# Mutating a nanobody against a MarR family transcriptional regulator

The site on this MarR family transcriptional regulator poses a problem of polar chemistry. It is mostly helical and crowded with carboxylates, lysines and amides, so a binder must replace the water it strips from these groups with suitable partners. The structures described here are computed, and their effects on binding, however plausible, are predictions that have not been measured.

Target sequence: MSIILKRIYEEPPRLGGHRILIDRVWPRGISKEDADLEEWMKDITPSPSLRKWFNHDPEKFEKFKQAYKDELHQNEEKQKKLRELKEMAENERVVLLYGAKDEKHNHAVVLKEVLDDM

Starting nanobody: EVQLVESGGGLVQTGGSLRLSCTASGSILSFYNMGWYRQVPGTQYELVAGIYVSGITLYEDSVKGRFTISRDNAKNTLYLQMNSLKPEDTGMYYCAGEYSSGDDSSWGQGTQVTVSS

Modelled complex:
Amino acid sequence: MSIILKRIYEEPPRLGGHRILIDRVWPRGISKEDADLEEWMKDITPSPSLRKWFNHDPEKFEKFKQAYKDELHQNEEKQKKLRELKEMAENERVVLLYGAKDEKHNHAVVLKEVLDDM
Amino acid sequence: EVQLVESGGGLVQTGGSLRLSCTASGSILSFYNMGWYRQVPGTQYELVAGIYVSGITLYEDSVKGRFTISRDNAKNTLYLQMNSLKPEDTGMYYCAGEYSSGDDSSWGQGTQVTVSS
Repeated sequence: MSIILKRIYEEPPRLGGHRILIDRVWPRGISKEDADLEEWMKDITPSPSLRKWFNHDPEKFEKFKQAYKDELHQNEEKQKKLRELKEMAENERVVLLYGAKDEKHNHAVVLKEVLDDM
Repeated sequence: EVQLVESGGGLVQTGGSLRLSCTASGSILSFYNMGWYRQVPGTQYELVAGIYVSGITLYEDSVKGRFTISRDNAKNTLYLQMNSLKPEDTGMYYCAGEYSSGDDSSWGQGTQVTVSS
């Protein structure tokens, strides 16, 4: 029962599990057929304002992490989605798919951190 | 239904100060992540400053060090203290909360800030 992160632009072997896209915008160049998603979970992503403020700037990442965790804790829909992901992970692998090029400073890293601490 | 009323704008000279207020009815502001936004005509809204339930504050790079967001829970009021104002700070200012929808149909009327050179 594990939650793993995969960048959607990498060619993955399909090892099974729940494939969940956690980006607000559809990844360019990838068809829905190729993505083979169980869910496009837009509601769990950072608010548009926070994402725009962060703009993938590594120097802002620590404050971005604190703010996104606060959004995850305070927003009822995000809380509902967190519980859904934990339930999925009880039985099978959950693959959280994201598009960001910086694999260390992105929202998926933060989301996994929150899920692991639940 | 939440209603937000912005006030405190006006005309000031470069280098001047203004304090904006946002009062809410129908909701308790301290339960939500809140922000001040501005729009120059013909442009998109931009986040100027945000304050989270946890107390975390975010500032647009161009206003950091000059603007301070705060709230007074007893008065259910959000503030934006704007110091060292520049002509490029001119615009209509709005307060808004972060909620589950991505769209914000609850924008108030805004308060105009005009900074003269």

Numbering runs sequentially along each chain, without an antibody scheme. Every mutation is in the nanobody, and each candidate is compared with the parent, the best design so far.

## Y52I + T57Y + Y99Q

With Y52I + T57Y + Y99Q, the candidate ranks far worse and is dropped. In the parent's CDR2, Y52 lies against target A67, D70 and E71, hydrogen bonding to E71, while T57's backbone bonds to target K63. CDR3 residue Y99 only grazes target N75. Isoleucine cannot supply tyrosine's hydrogen bond, but no reliable pose emerges and the cause stays unresolved.

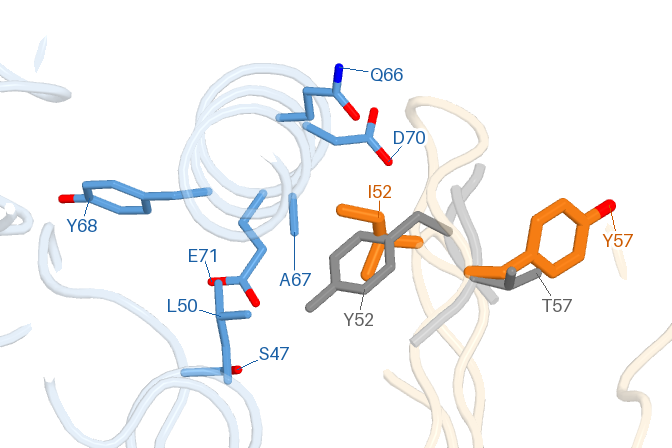
Y52I + T57Y overlaid on the parent's pose near target A67, D70 and E71, with old side chains gray, new ones orange and target residues blue. The close-ups each come from a single predicted structure, whose polar contacts are dashed; the description keeps to bonds found in a majority of the models.

## D103N

D103N leaves the modelled interaction about the same, and the parent stays. Neither the acid nor the amide at this CDR3 position holds a steady contact with the target.

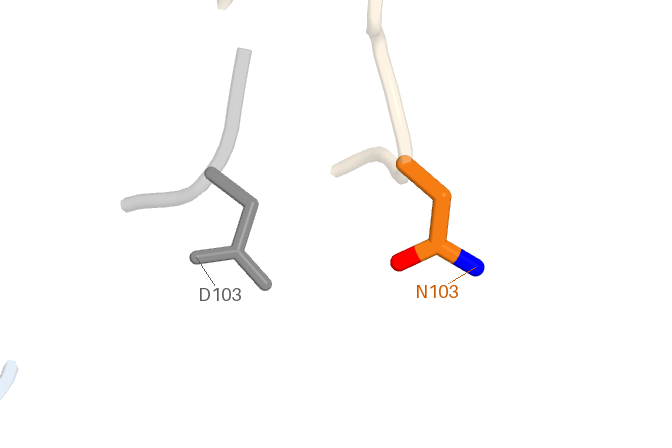
D103N, with the parent overlaid on the new pose and no target residue close enough to draw.

## Y59D

Y59D is favored by the calculation and becomes the parent. This CDR2 position keeps its backbone hydrogen bond to target W53. Elsewhere, binder Y32 settles against target E71 and N75, and binder Y45 gains a backbone hydrogen bond to target K52. The benefit may therefore be indirect.

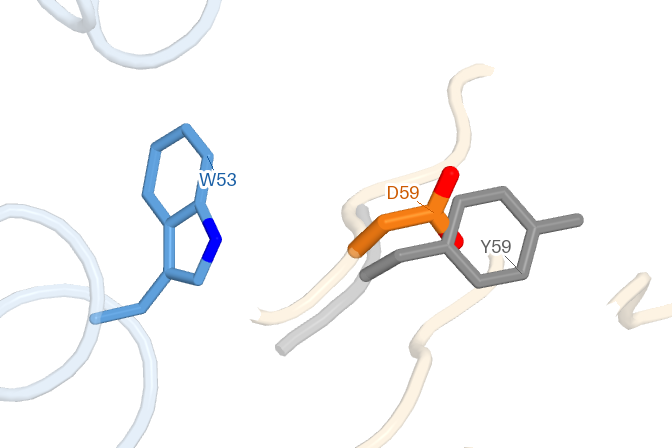
Y59D beside target W53.

## T57Y

T57Y alone is expected to give a weaker binder, so threonine stays. The backbone bond from CDR2 to target K63 survives, and the ring adds no contact. Its bulk may suit the loop poorly, though the contacts do not show why.

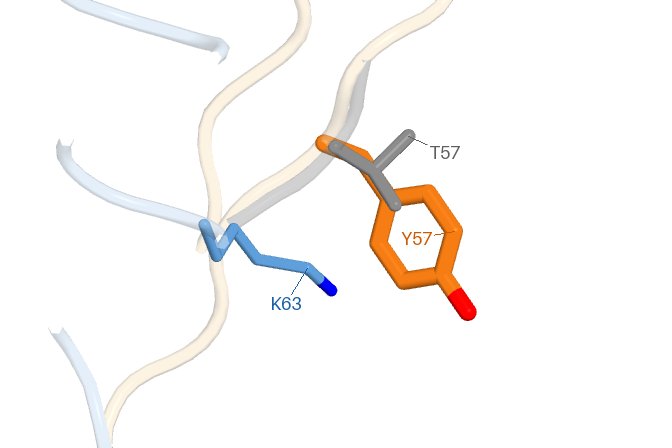
T57Y beside target K63.

## S100R + D103Y

The modelled interface improves with S100R + D103Y, and both CDR3 mutations carry forward. R100 keeps the backbone-to-backbone bond with target E76 and adds a hydrogen bond to target Q74. Binder D103, which in this parent sits near the like charge of target D43, gives way to a tyrosine that hydrogen bonds to D43 and rests against both it and target E77. Binder S101 also bonds to E76. Less repulsion and new bonds could both contribute.

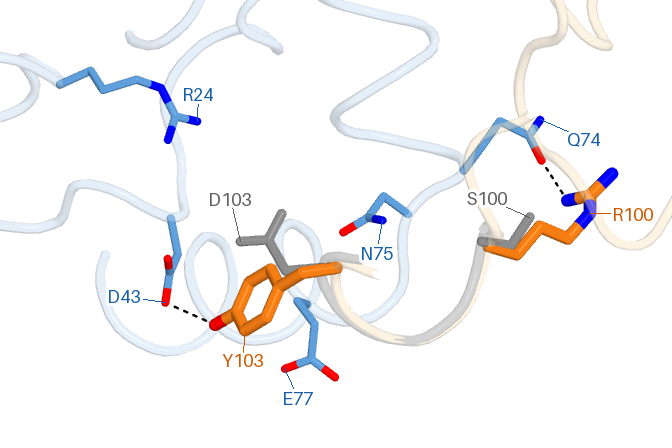
S100R + D103Y among target D43, Q74, N75 and E77.

## S54T + T57A + D59A

S54T + T57A + D59A is heavily disfavored by the calculation and is discarded. In the parent, these CDR2 residues hydrogen bond to target D70, K63 and W53 respectively, the latter two through backbone. The candidate has no dependable pose, so no single mutation can be blamed.

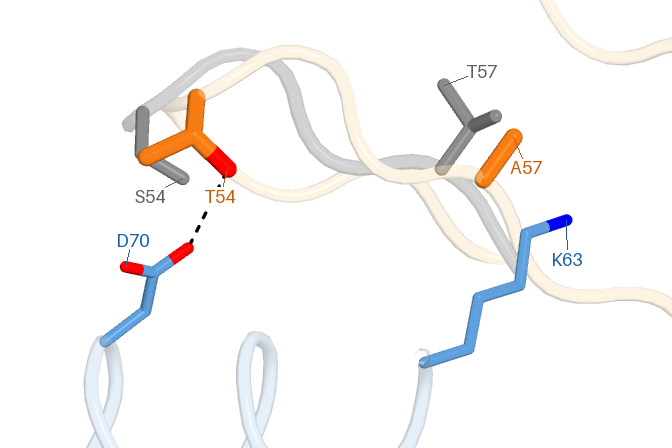
S54T + T57A near target K63 and D70.

## N33L + V53F

N33L + V53F ranks better, giving a new parent. In CDR2, V53 only brushes target D70, whereas F53 makes a backbone bond to it and lays its ring against target Q74. In CDR1, position 33 stays peripheral, shifting from target E71 toward S47 and S49. Binder E98 no longer crowds the like-charged E71, although binder Y32 and Y37 lose packing on target Q74 and S49 respectively. The added ring and reduced repulsion plausibly outweigh those losses.

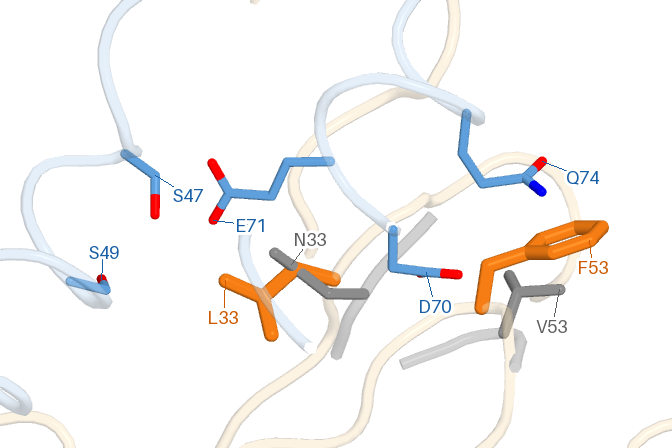
N33L + V53F near target S47, S49, D70, E71 and Q74.

## D59Y

Reverting with D59Y makes no clear difference to the ranking, and aspartate stays. The backbone bond to target W53 persists, suggesting that aspartate's earlier advantage depends on the surrounding sequence.

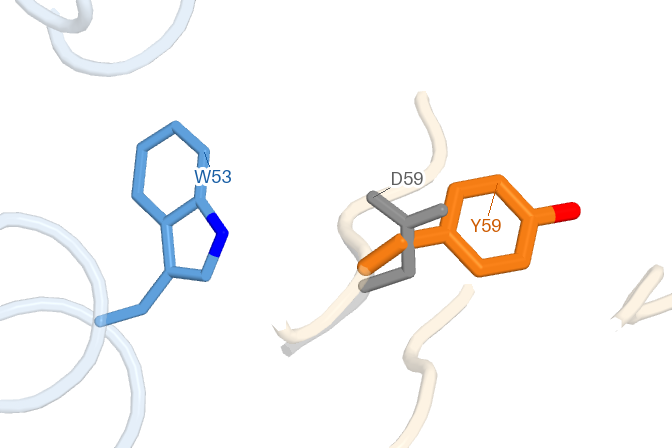
D59Y beside target W53.

## S54E + T57F

The modelled interaction gets weaker with S54E + T57F, and neither is kept. In CDR2, S54 hydrogen bonds to target D70. E54 touches D70, bonds to it through backbone and reaches target Q74 with another hydrogen bond, but puts two carboxylates close together. F57 retains the backbone bond to target K63. Repulsion, a second attempt at a ring at 57, or both could be responsible.

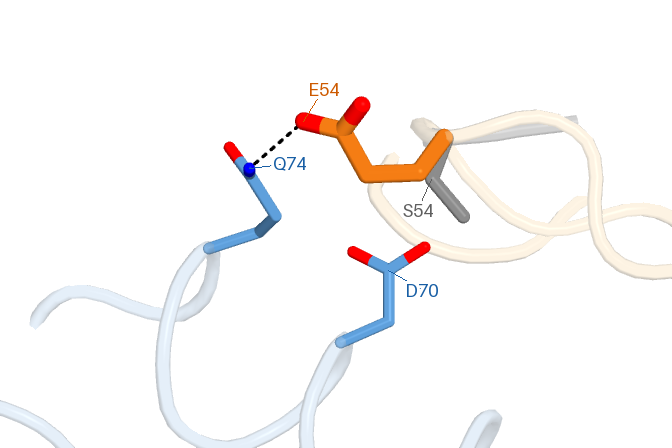
S54E beside target D70 and Q74.

## Y32K

Y32K is expected to be a much weaker binder and is set aside. The CDR1 tyrosine covers target E71 and N75, while lysine scarcely reaches target D70 and N75. Binder Y99 also loses a backbone bond to N75. Even beside acidic residues, a flexible cation appears to be a poor substitute for this broad ring.

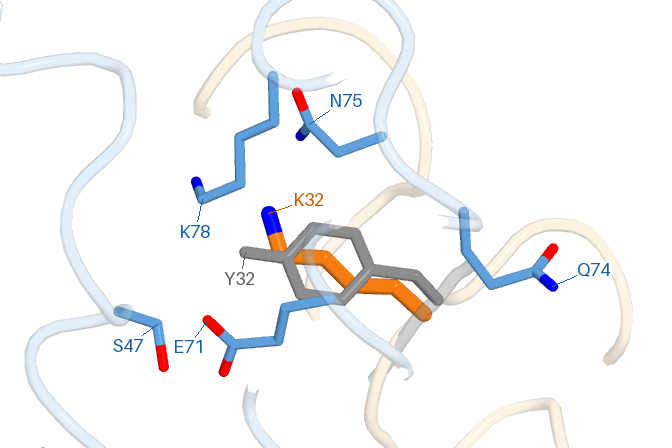
Y32K near target E71, Q74 and N75.

## E98H + G102S + Y103N

E98H + G102S + Y103N is favored by the calculation, and all three CDR3 mutations enter the parent. Position 98 sheds its negative charge and stays in faint contact with target S49. Where G102 skims target N75 and E77, S102 forms a backbone bond to N75. N103 hydrogen bonds to target D43 and keeps tyrosine's packing on E77, while framework Y37 regains packing on S49. The extra bonding may help, but the credit is shared.

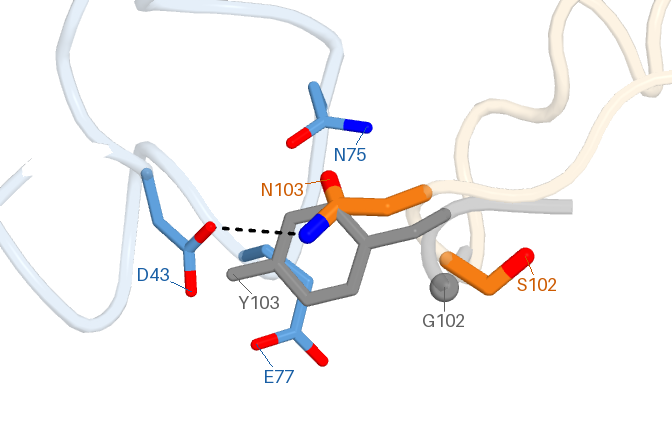
G102S + Y103N near target D43, N75 and E77.

## Y52H

Y52H ranks about level with the parent, which is retained. Histidine in this CDR2 position loses packing on target D70 but preserves it on A67 and E71, along with the E71 hydrogen bond. Binder Y32 picks up target S47 and Q74, and binder I56 replaces L58 against target K63. A smaller polar ring seems sufficient.

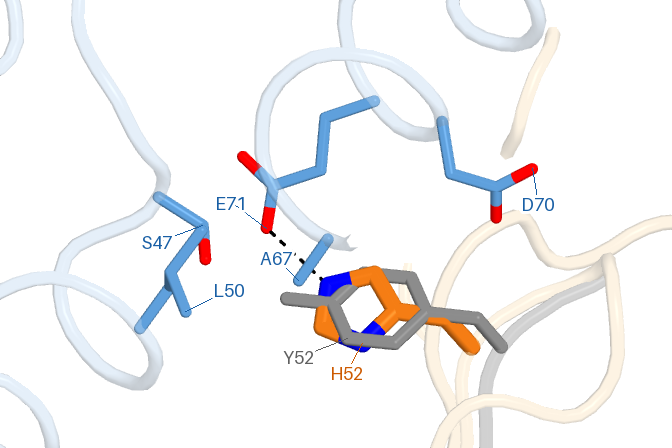
Y52H beside target A67, D70 and E71.

## Y52K + Y99K + R100S

The modelled interface deteriorates sharply with Y52K + Y99K + R100S, so the parent stands. The mutations remove the CDR2 ring on target E71 and the CDR3 arginine on target Q74, and alter the residue whose backbone bonds to target N75. Without a trustworthy pose, their effects cannot be separated.

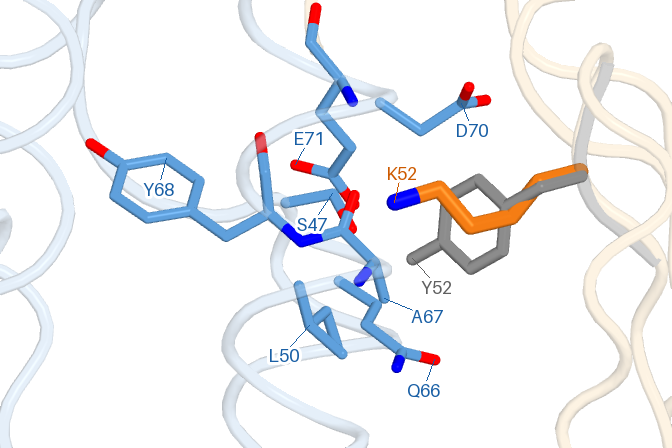
Y52K overlaid on the parent's pose near target A67, D70 and E71.

## I56V + D59Y

I56V + D59Y is neither favored nor disfavored, and is not adopted. Within CDR2, the shorter valine still meets target Q66, and position 59 keeps its backbone bond to target W53.

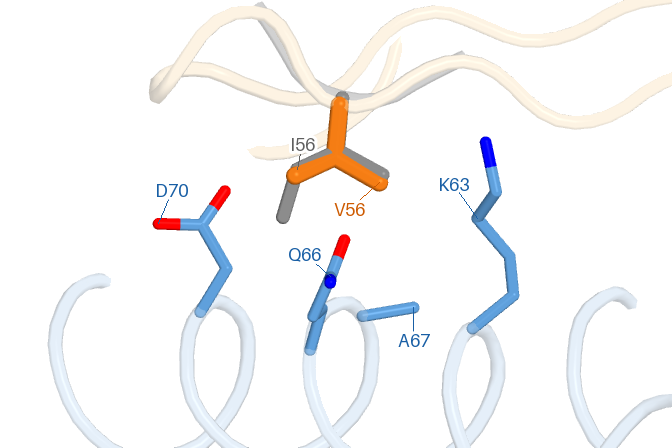
I56V near target K63, Q66 and A67.

## Y32G + L33Y + D59N

Y32G + L33Y + D59N ranks far worse and goes no further. In CDR1, glycine gives up the packing on target E71 and N75, and Y33 is as marginal near target S49 as leucine. N59 keeps the backbone bond to target W53. Binder Y37 and R100 lose packing on target S49 and Q74 respectively, and Y99 loses its bond to N75. As with Y32K, the missing ring is a likely cause, though here it is not isolated.

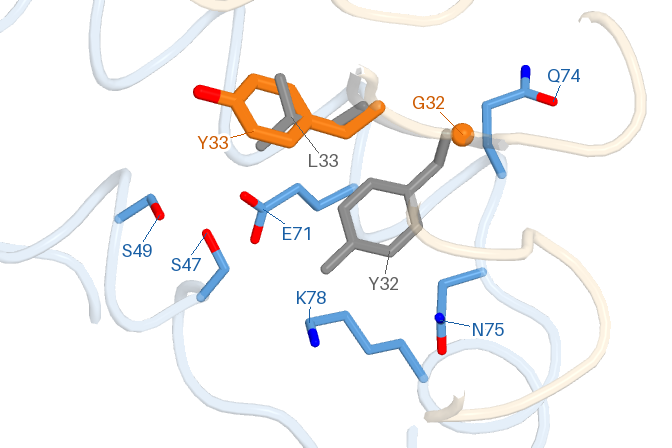
Y32G + L33Y near target S49, E71 and N75.

## L33I + S102A

With L33I + S102A, the modelled interaction weakens, and the parent is unchanged. I33 loses leucine's light contact with target S47 and S49, and A102 loses the backbone bond to target N75. Binder Y99 also releases N75, while Y37 and N103 lose packing on target S49 and E77 respectively. Either mutation might unsettle the neighboring loops.

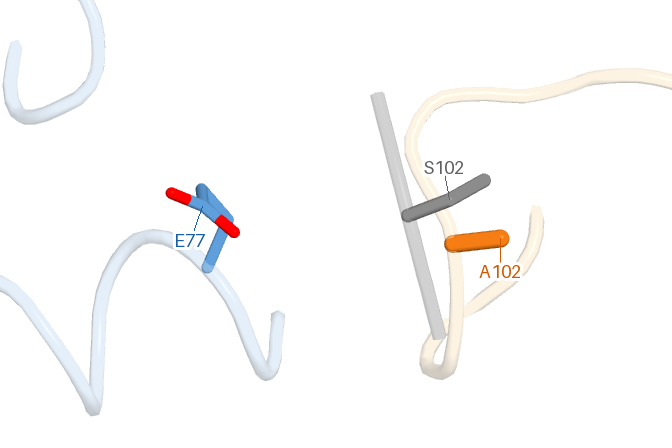
S102A beside target E77.

## R100F

R100F is strongly disfavored by the calculation, so arginine stays in CDR3. Phenylalanine keeps the backbone bond with target E76 and still rests on target Q74, but cannot hydrogen bond to it. Binder F53 also loses its packing on Q74. Bulk alone apparently cannot replace arginine's polar tip.

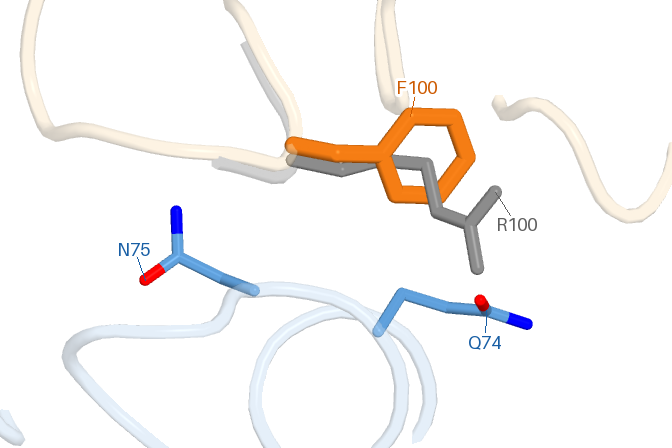
R100F beside target Q74 and N75.

## What this target wants from a binder

The best design carries N33L + V53F + Y59D + E98H + S100R + G102S + D103N. Its modelled interface is confident, and it is expected to be a much stronger binder than the starting nanobody.

Final nanobody: EVQLVESGGGLVQTGGSLRLSCTASGSILSFYLMGWYRQVPGTQYELVAGIYFSGITLDEDSVKGRFTISRDNAKNTLYLQMNSLKPEDTGMYYCAGHYRSSNDSSWGQGTQVTVSS

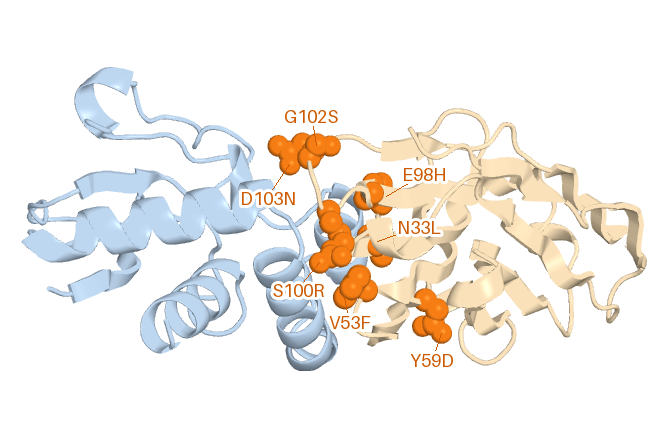
The final complex, with the target pale blue, the binder pale orange and side chains that differ from the start as orange spheres.

The predictions favor rings laid over the target's polar side chains: binder Y32 on E71 and N75, and tyrosine or histidine at 52, hydrogen bonding to E71. In CDR3 they favor arginine at 100, bonding to target Q74. Binder F53 on target Q74, S102 at N75 and a neutral hydrogen bonder at 103 facing D43 also fit, although each arrives with other mutations.

In CDR2, binder S54 pairs with target D70, isoleucine or valine at 56 meets Q66, and L58 covers W53 and K63. Positions 57 and 59 bond through backbone, with threonine preferred at 57 and either aspartate or tyrosine tolerated at 59. Framework Y37 and D61, never varied, add a hydrogen bond to target S49 and a salt bridge to target K60.

The calculations argue against removing the ring at binder position 32, putting aromatic bulk at 57 or trading R100 for a nonpolar ring. More tentatively, they disfavor carboxylates placed near target D43, D70 or E71.